# Side-chain replacements in a nanobody against a Komagataeibacter histidine kinase

The target is a histidine kinase from Komagataeibacter, possibly a single domain of it.

Target sequence: MLSDNVNATPLPHHNRMIFMTSPARDSADTTDDRLRRHIHDIRGHLSPAMLRADSLALSRDERTRQAARDILAALDAATGELSAMRQLLAARKS

Starting nanobody, numbered sequentially along the chain: QVKLEESGGGLVQAGGSLRLSCAASGRTSSLRTIGWFRQTPGKERELVAAIIVILDTTHYADSVKGRFTISRDNAKSTVYLQMNSLKPEDTAVYYCAATLRGGVEWYWGPGTQVTVSS

The two are predicted to dock like this:
């Protein structure tokens, strides 16, 4: 069908003034909002895993404590990456 | 190393409220998890509520959901447990406990007694 105008760059029919075409910023904001939601959701998925791994560190069994140590190191690293992603998104707005 | 000191425990009638406080000092910038456990004689400590600091999320035991609220003071290294609608089953020693990033050690406060009378 006729889809060559999906770019949302309107041709103006100026009979005046003021208008202001939508800035591309609206589209970028929507994408950034989706990325923020993904970061939020991933943090929500990691949360119970981190709590469970902390709880494994209470075990009297040394092998279990070592597994907890390995898991927590990975989870600490993953949450660091998510924080870096949030910082990159914040920098895009400035 | 982190040091934890609880306060706010005591005796309260069923249906009442208490607010526990936990002051944390030391390497508090590295907190991973901080929260509250409780213990009755002859049983293991059970998790009551926790904040996962780096994820900014909270967790509650099913038995306290809707009645207890954990919170942190942003300006201080202090964590609170607001305990509403208390039941005799909530009687226990309540411990503040925490872990730090980069390790697996749990740090514990000395505990504070909460007693809920019928």

All structures and binding outcomes here are computed predictions, not experimental measurements.

Trial 1. The starting nanobody, the first working design, receives I52→R/L55→V/D56→E/G102→V. In CDR2, I52 lies against target M50 and L51, L55 against target R43, L46, S47 and T79, and D56 grazes target R43. In CDR3, the backbone of G102 hydrogen-bonds to target D76. The variant falls far behind in the prediction and is dropped. It has no reliable pose; a charge beside nonpolar side chains is one possible cause among several.

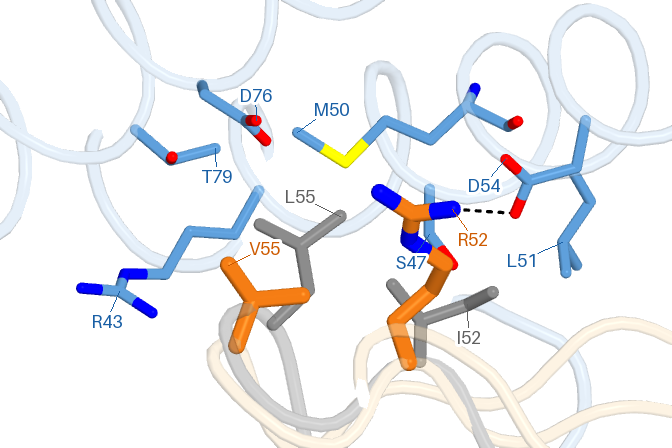
Replacements L55→V and I52→R near target R43, S47, M50 and L51, with old side chains gray, new ones orange and target residues blue. Here and below, any dashes link polar atoms that lie close in one sampled model; the discussion ignores those that don't recur across predictions.

Trial 2. The replacements are R32→K/T33→S/I54→L/L55→R. In CDR1, R32 forms salt bridges with target D54 and D76 and touches M50 and L72, while T33 hydrogen-bonds to target D54. Binder I54 meets target M50 and T79 and bonds to R43 through its backbone; L55 sits as before. The set is expected to reduce affinity sharply and is discarded. No dependable complex emerges, although repulsion between the new R55 and target R43 may contribute.

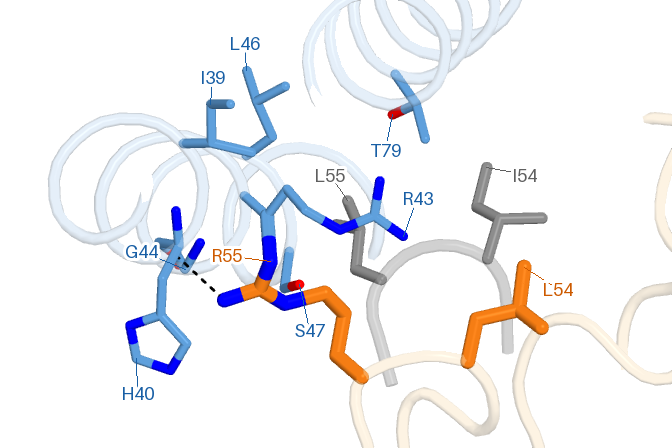
Replacements L55→R and I54→L near target R43, L46, S47 and T79.

Trial 3. W106→S alters a CDR3 tryptophan that rests on target D54 and L58 and hydrogen-bonds to the D54 backbone. The variant underperforms in silico, so tryptophan stays. Serine only brushes target L58, which framework F37 no longer reaches, and binder T57 loosens from target S47. The large ring probably supplies coverage that a small side chain cannot.

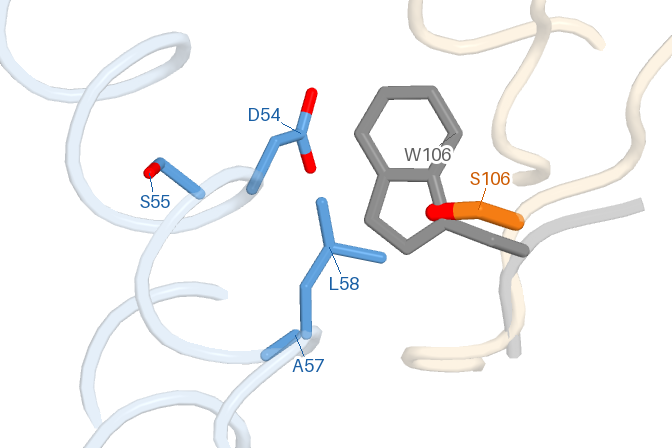
Replacement W106→S beside target D54 and L58.

Trial 4. This trial combines T33→I/G103→I/V104→I/W106→P. Binder T33 and W106 both bond to target D54, G103 skims target L72, and V104 touches target R69 and L72. The combination comes out far behind in the prediction and is not kept. The new I33 meets target M50, L51 and D54, I103 finds no lasting partner, I104 touches target A57 and R69, and P106 retains only L58. Losing both hydrogen bonds to D54 plausibly matters, though no replacement is isolated.

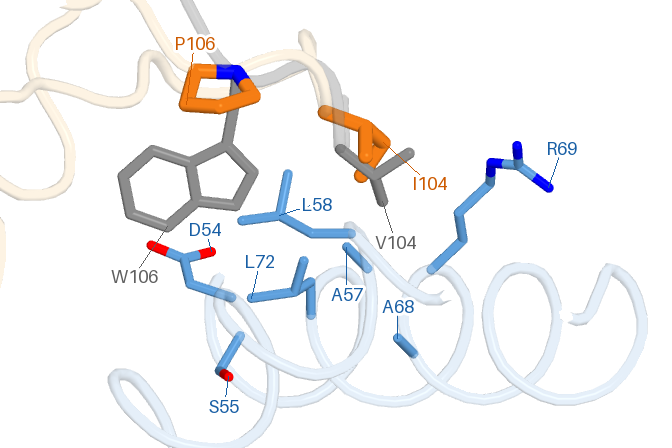
Replacements V104→I and W106→P near target D54, A57, L58 and R69.

Trial 5. V104→S changes only the CDR3 valine next to target R69 and L72. It is expected to enhance affinity, and the variant becomes the working design. Serine keeps the contact with R69 and gives up L72, which does not explain the gain.

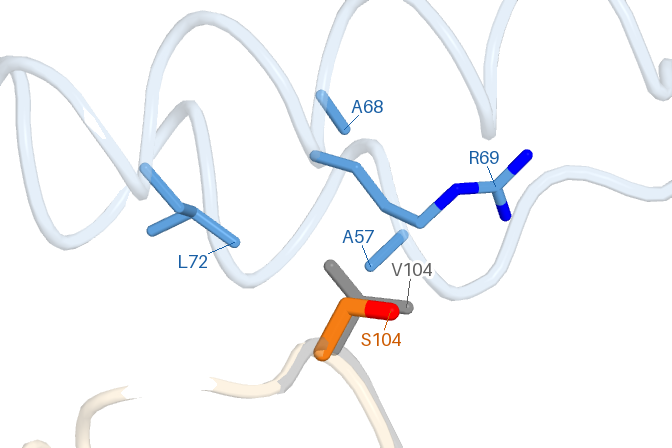
Replacement V104→S beside target R69 and L72.

Trial 6. R32→G/T33→N/I54→E/R101→Y involves all three CDRs. Binder R32 bridges target D54 and D76, T33 bonds to D54, I54 engages target R43 and T79, and R101 lies against target D76. In silico the variant underperforms badly and is set aside. Its placement is uncertain. Removing two positive charges and adding a negative one probably suits these aspartates poorly.

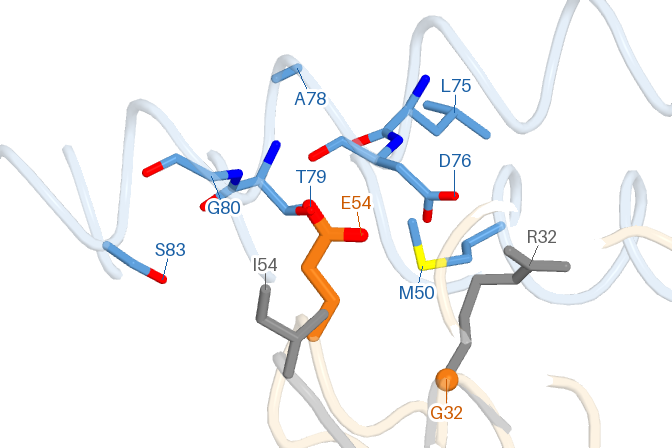
Replacements I54→E and R32→G, overlaid on the earlier pose near target M50, D76 and T79.

Trial 7. I54→Y enlarges the CDR2 residue that touches target T79 and bonds through its backbone to R43. Predicted affinity is essentially unchanged, and isoleucine remains. Tyrosine preserves both interactions and adds a hydrogen bond to target S83, while binder R101 gains bonds to target T79 and the D76 backbone. The position appears to have room, but extra contacts need not bring a benefit.

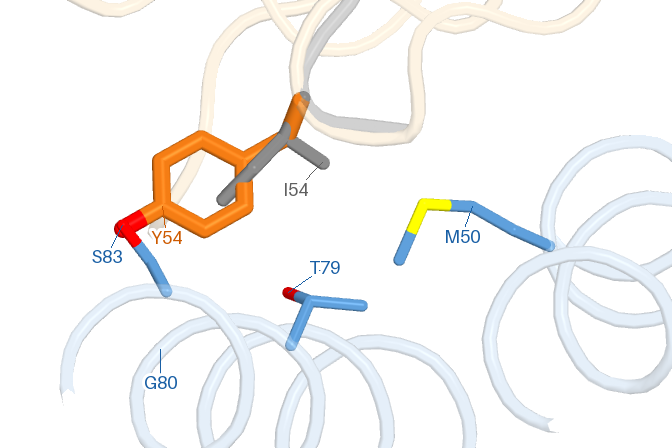
Replacement I54→Y near target T79 and S83.

Trial 8. R32→W exchanges the arginine that pairs with target D54 and D76 and lies along M50 and L72. A large reduction in affinity is expected, so arginine is retained. The variant cannot be placed with confidence. Tryptophan offers nonpolar surface but no charge, suggesting that the salt bridges, or arginine's slender shape, help anchor the complex.

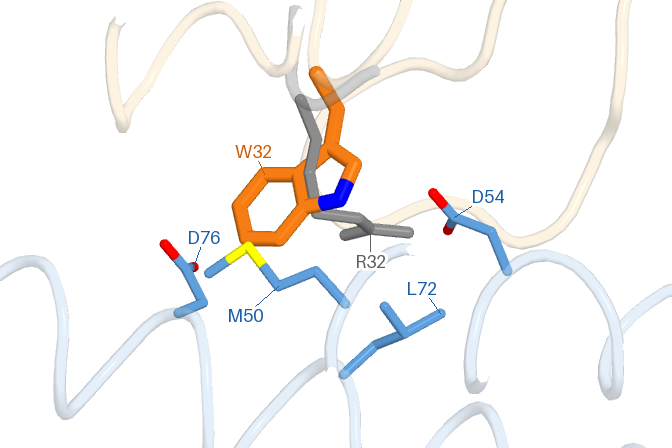
Replacement R32→W among target M50, D54, L72 and D76.

Trial 9. Next comes R32→H/A50→L/L55→W/H59→I. Binder R32 and L55 hold their earlier contacts, and in CDR2, A50 grazes target L51 while H59 hydrogen-bonds to target S47 and touches P48 and L51. The prediction puts this variant far behind, and it is dropped. No credible pose results. Losing R32 could suffice, so little can be concluded about the other positions.

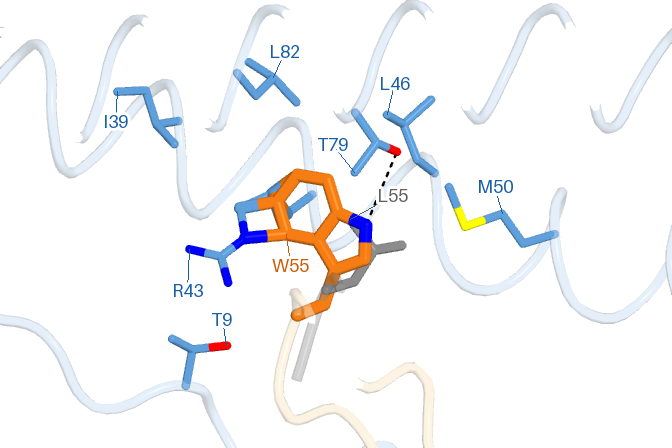
Replacement L55→W near target R43, L46, M50 and T79.

Trial 10. In R32→Y/T33→S/S104→W/W106→L, binder R32, T33 and W106 all engage target D54, and S104 touches target R69. The variant greatly underperforms in silico and goes no further. Its binding geometry is unresolved, perhaps because three partners of one aspartate change at once.

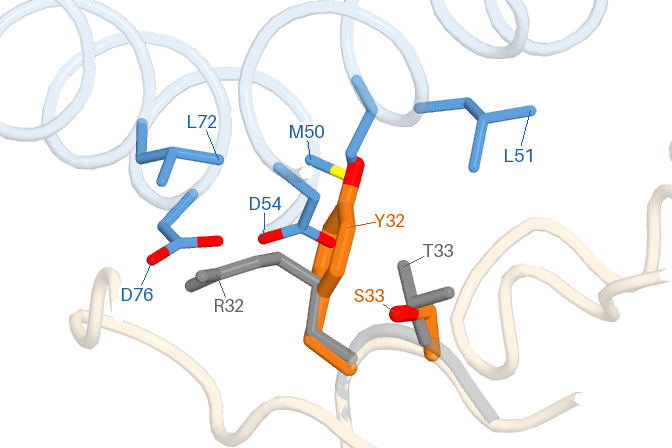
Replacements R32→Y and T33→S, overlaid on the earlier pose near target D54 and D76.

Trial 11. S104→I puts a branched nonpolar side chain in place of the serine touching target R69. The two designs come out level in the prediction, and serine stays. Isoleucine reaches target A57, R65, R69 and L72. Since it matches serine, which beat valine, neither size nor polarity alone explains this position.

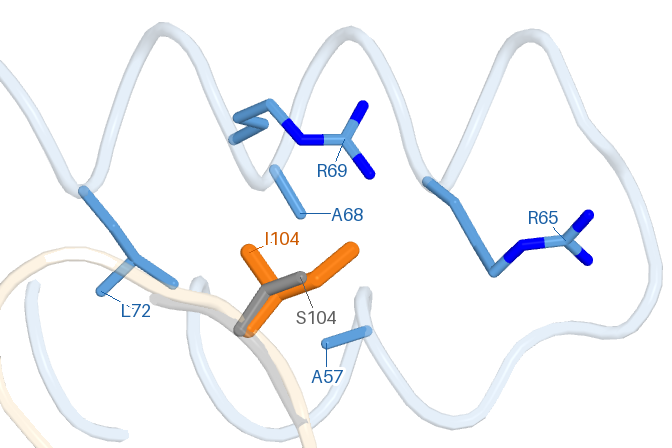
Replacement S104→I near target A57, R65, R69 and L72.

Trial 12. The replacements are I52→V/I54→V/L100→R/E105→D. Binder I52 touches target M50 and L51, and I54 engages target R43 and T79; L100 and E105 in CDR3 have no persistent partners. The variant outperforms the working design in silico and succeeds it. V52 keeps M50, V54 keeps its contacts and adds M50, and binder L55 also reaches M50, while R100 and D105 make no stable contact. Shorter side chains may let CDR2 settle around the methionine, but no single replacement can be credited.

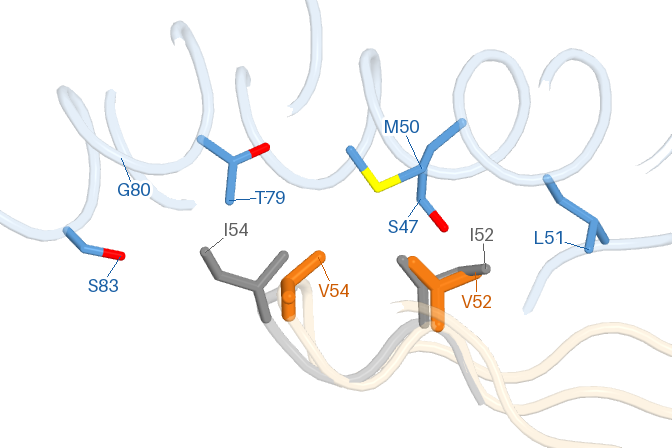
Replacements I54→V and I52→V near target M50, L51 and T79.

Trial 13. This trial makes R32→Y/L55→I/H59→V/T99→V. Binder R32 bridges the two aspartates, L55 spans target R43, L46, S47, M50 and T79, H59 bonds to target S47, and T99 in CDR3 bonds to target D54. Affinity is expected to drop steeply, and the working design stands. No trustworthy pose is found, possibly because the new side chains cannot reproduce the salt bridges and hydrogen bonds.

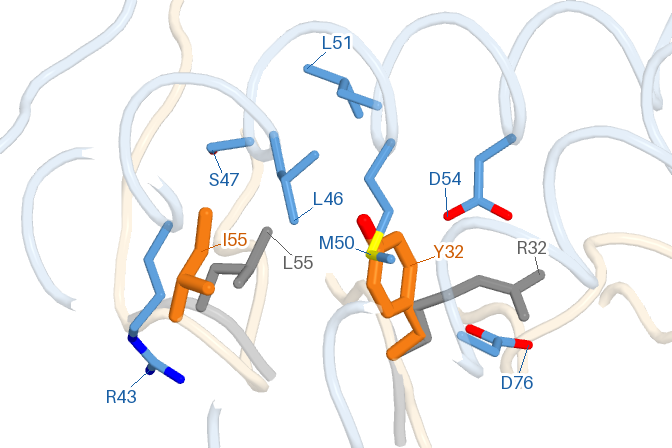
Replacements L55→I and R32→Y, overlaid on the earlier pose near target S47, M50, D54 and D76.

Trial 14. R32→Q substitutes a neutral polar side chain for the arginine bridging target D54 and D76. It comes out far behind in the prediction and is not adopted. Glutamine still touches target M50 and hydrogen-bonds to D54, and binder R101 forms a salt bridge with D76. However, binder T99 and G102 lose their bonds to the aspartates. Arginine thus seems to organize neighbouring interactions as well as supplying charge.

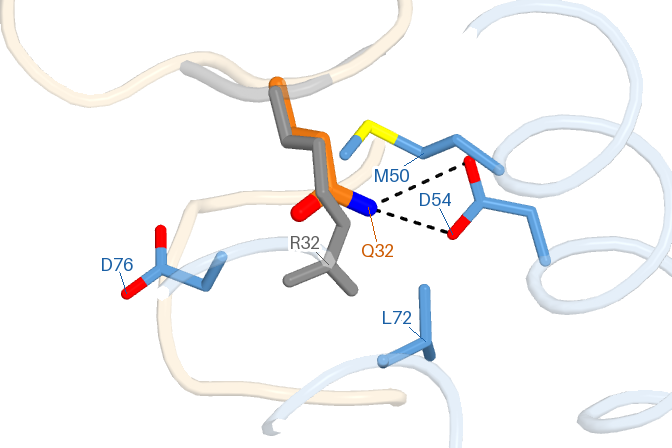
Replacement R32→Q among target M50, D54, L72 and D76.

Trial 15. T99→P changes the CDR3 threonine that touches and hydrogen-bonds to target D54. The variant underperforms by a wide margin in silico, so threonine is kept. Proline stays against D54 but cannot donate a hydrogen bond. Binder F37, G102 and S104 also lose their holds on target L58, D76 and R69, respectively, suggesting that the rigid ring distorts the loop.

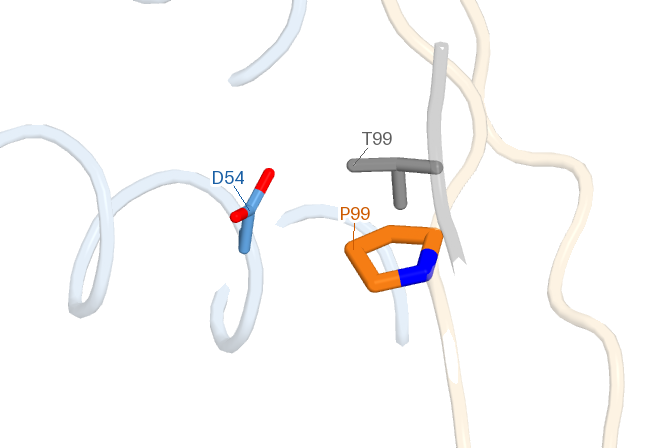
Replacement T99→P beside target D54.

Trial 16. T57→G removes a CDR2 side chain that touches and hydrogen-bonds to target S47. Enhanced affinity is expected, and the replacement is carried forward. Glycine hardly meets S47, while binder A50 now rests on target L51 and V54 leaves target M50. Added flexibility may let the loop reseat, though the contacts alone do not account for the gain.

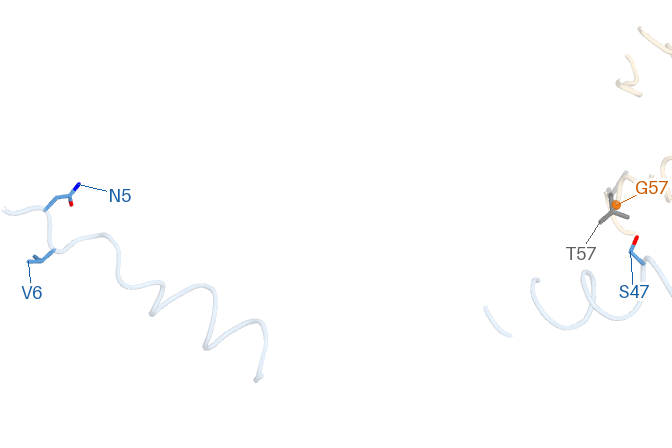
Replacement T57→G beside target S47.

The best design overall carries I52→V/I54→V/T57→G/L100→R/V104→S/E105→D. It comes out far ahead of the starting nanobody in the prediction, with a confidently modelled interface.

Final sequence: QVKLEESGGGLVQAGGSLRLSCAASGRTSSLRTIGWFRQTPGKERELVAAIVVVLDGTHYADSVKGRFTISRDNAKSTVYLQMNSLKPEDTAVYYCAATRRGGSDWYWGPGTQVTVSS

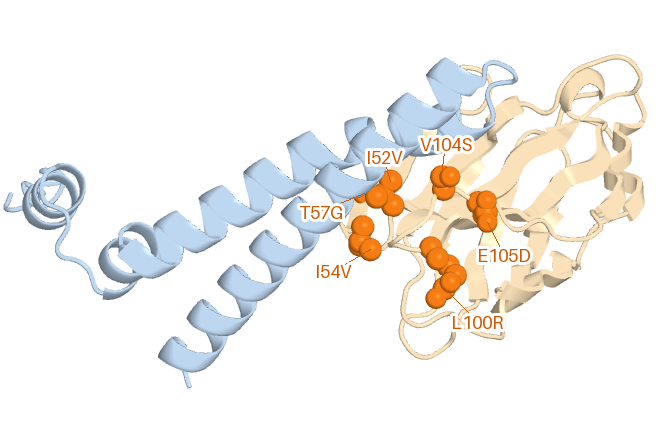
The final complex, with the target pale blue, the binder pale orange and side chains that differ from the start as orange spheres.

On this largely helical site, the predictions favor a binder that satisfies target D54 and D76. Binder position 32 calls for arginine to bridge both, supported by hydrogen bonds from T33, T99 and the G102 backbone. Position 106 favors tryptophan, which bonds to the target D54 backbone and covers L58 alongside framework F37 and W108. Around target L46, M50, L51 and T79, the favored design uses aliphatic side chains at binder positions 47, 50, 52, 54 and 55. Binder H59 bonds to target S47, and binder D56 and E44 pair with target R43 and R60, though none of these is tested alone.

Binder positions 54 and 104 tolerate varied side chains, and glycine is preferred to threonine at 57. The predictions argue against replacing R32, shrinking W106 or placing proline at 99, and they do not reward added bulk merely because it touches more of the target.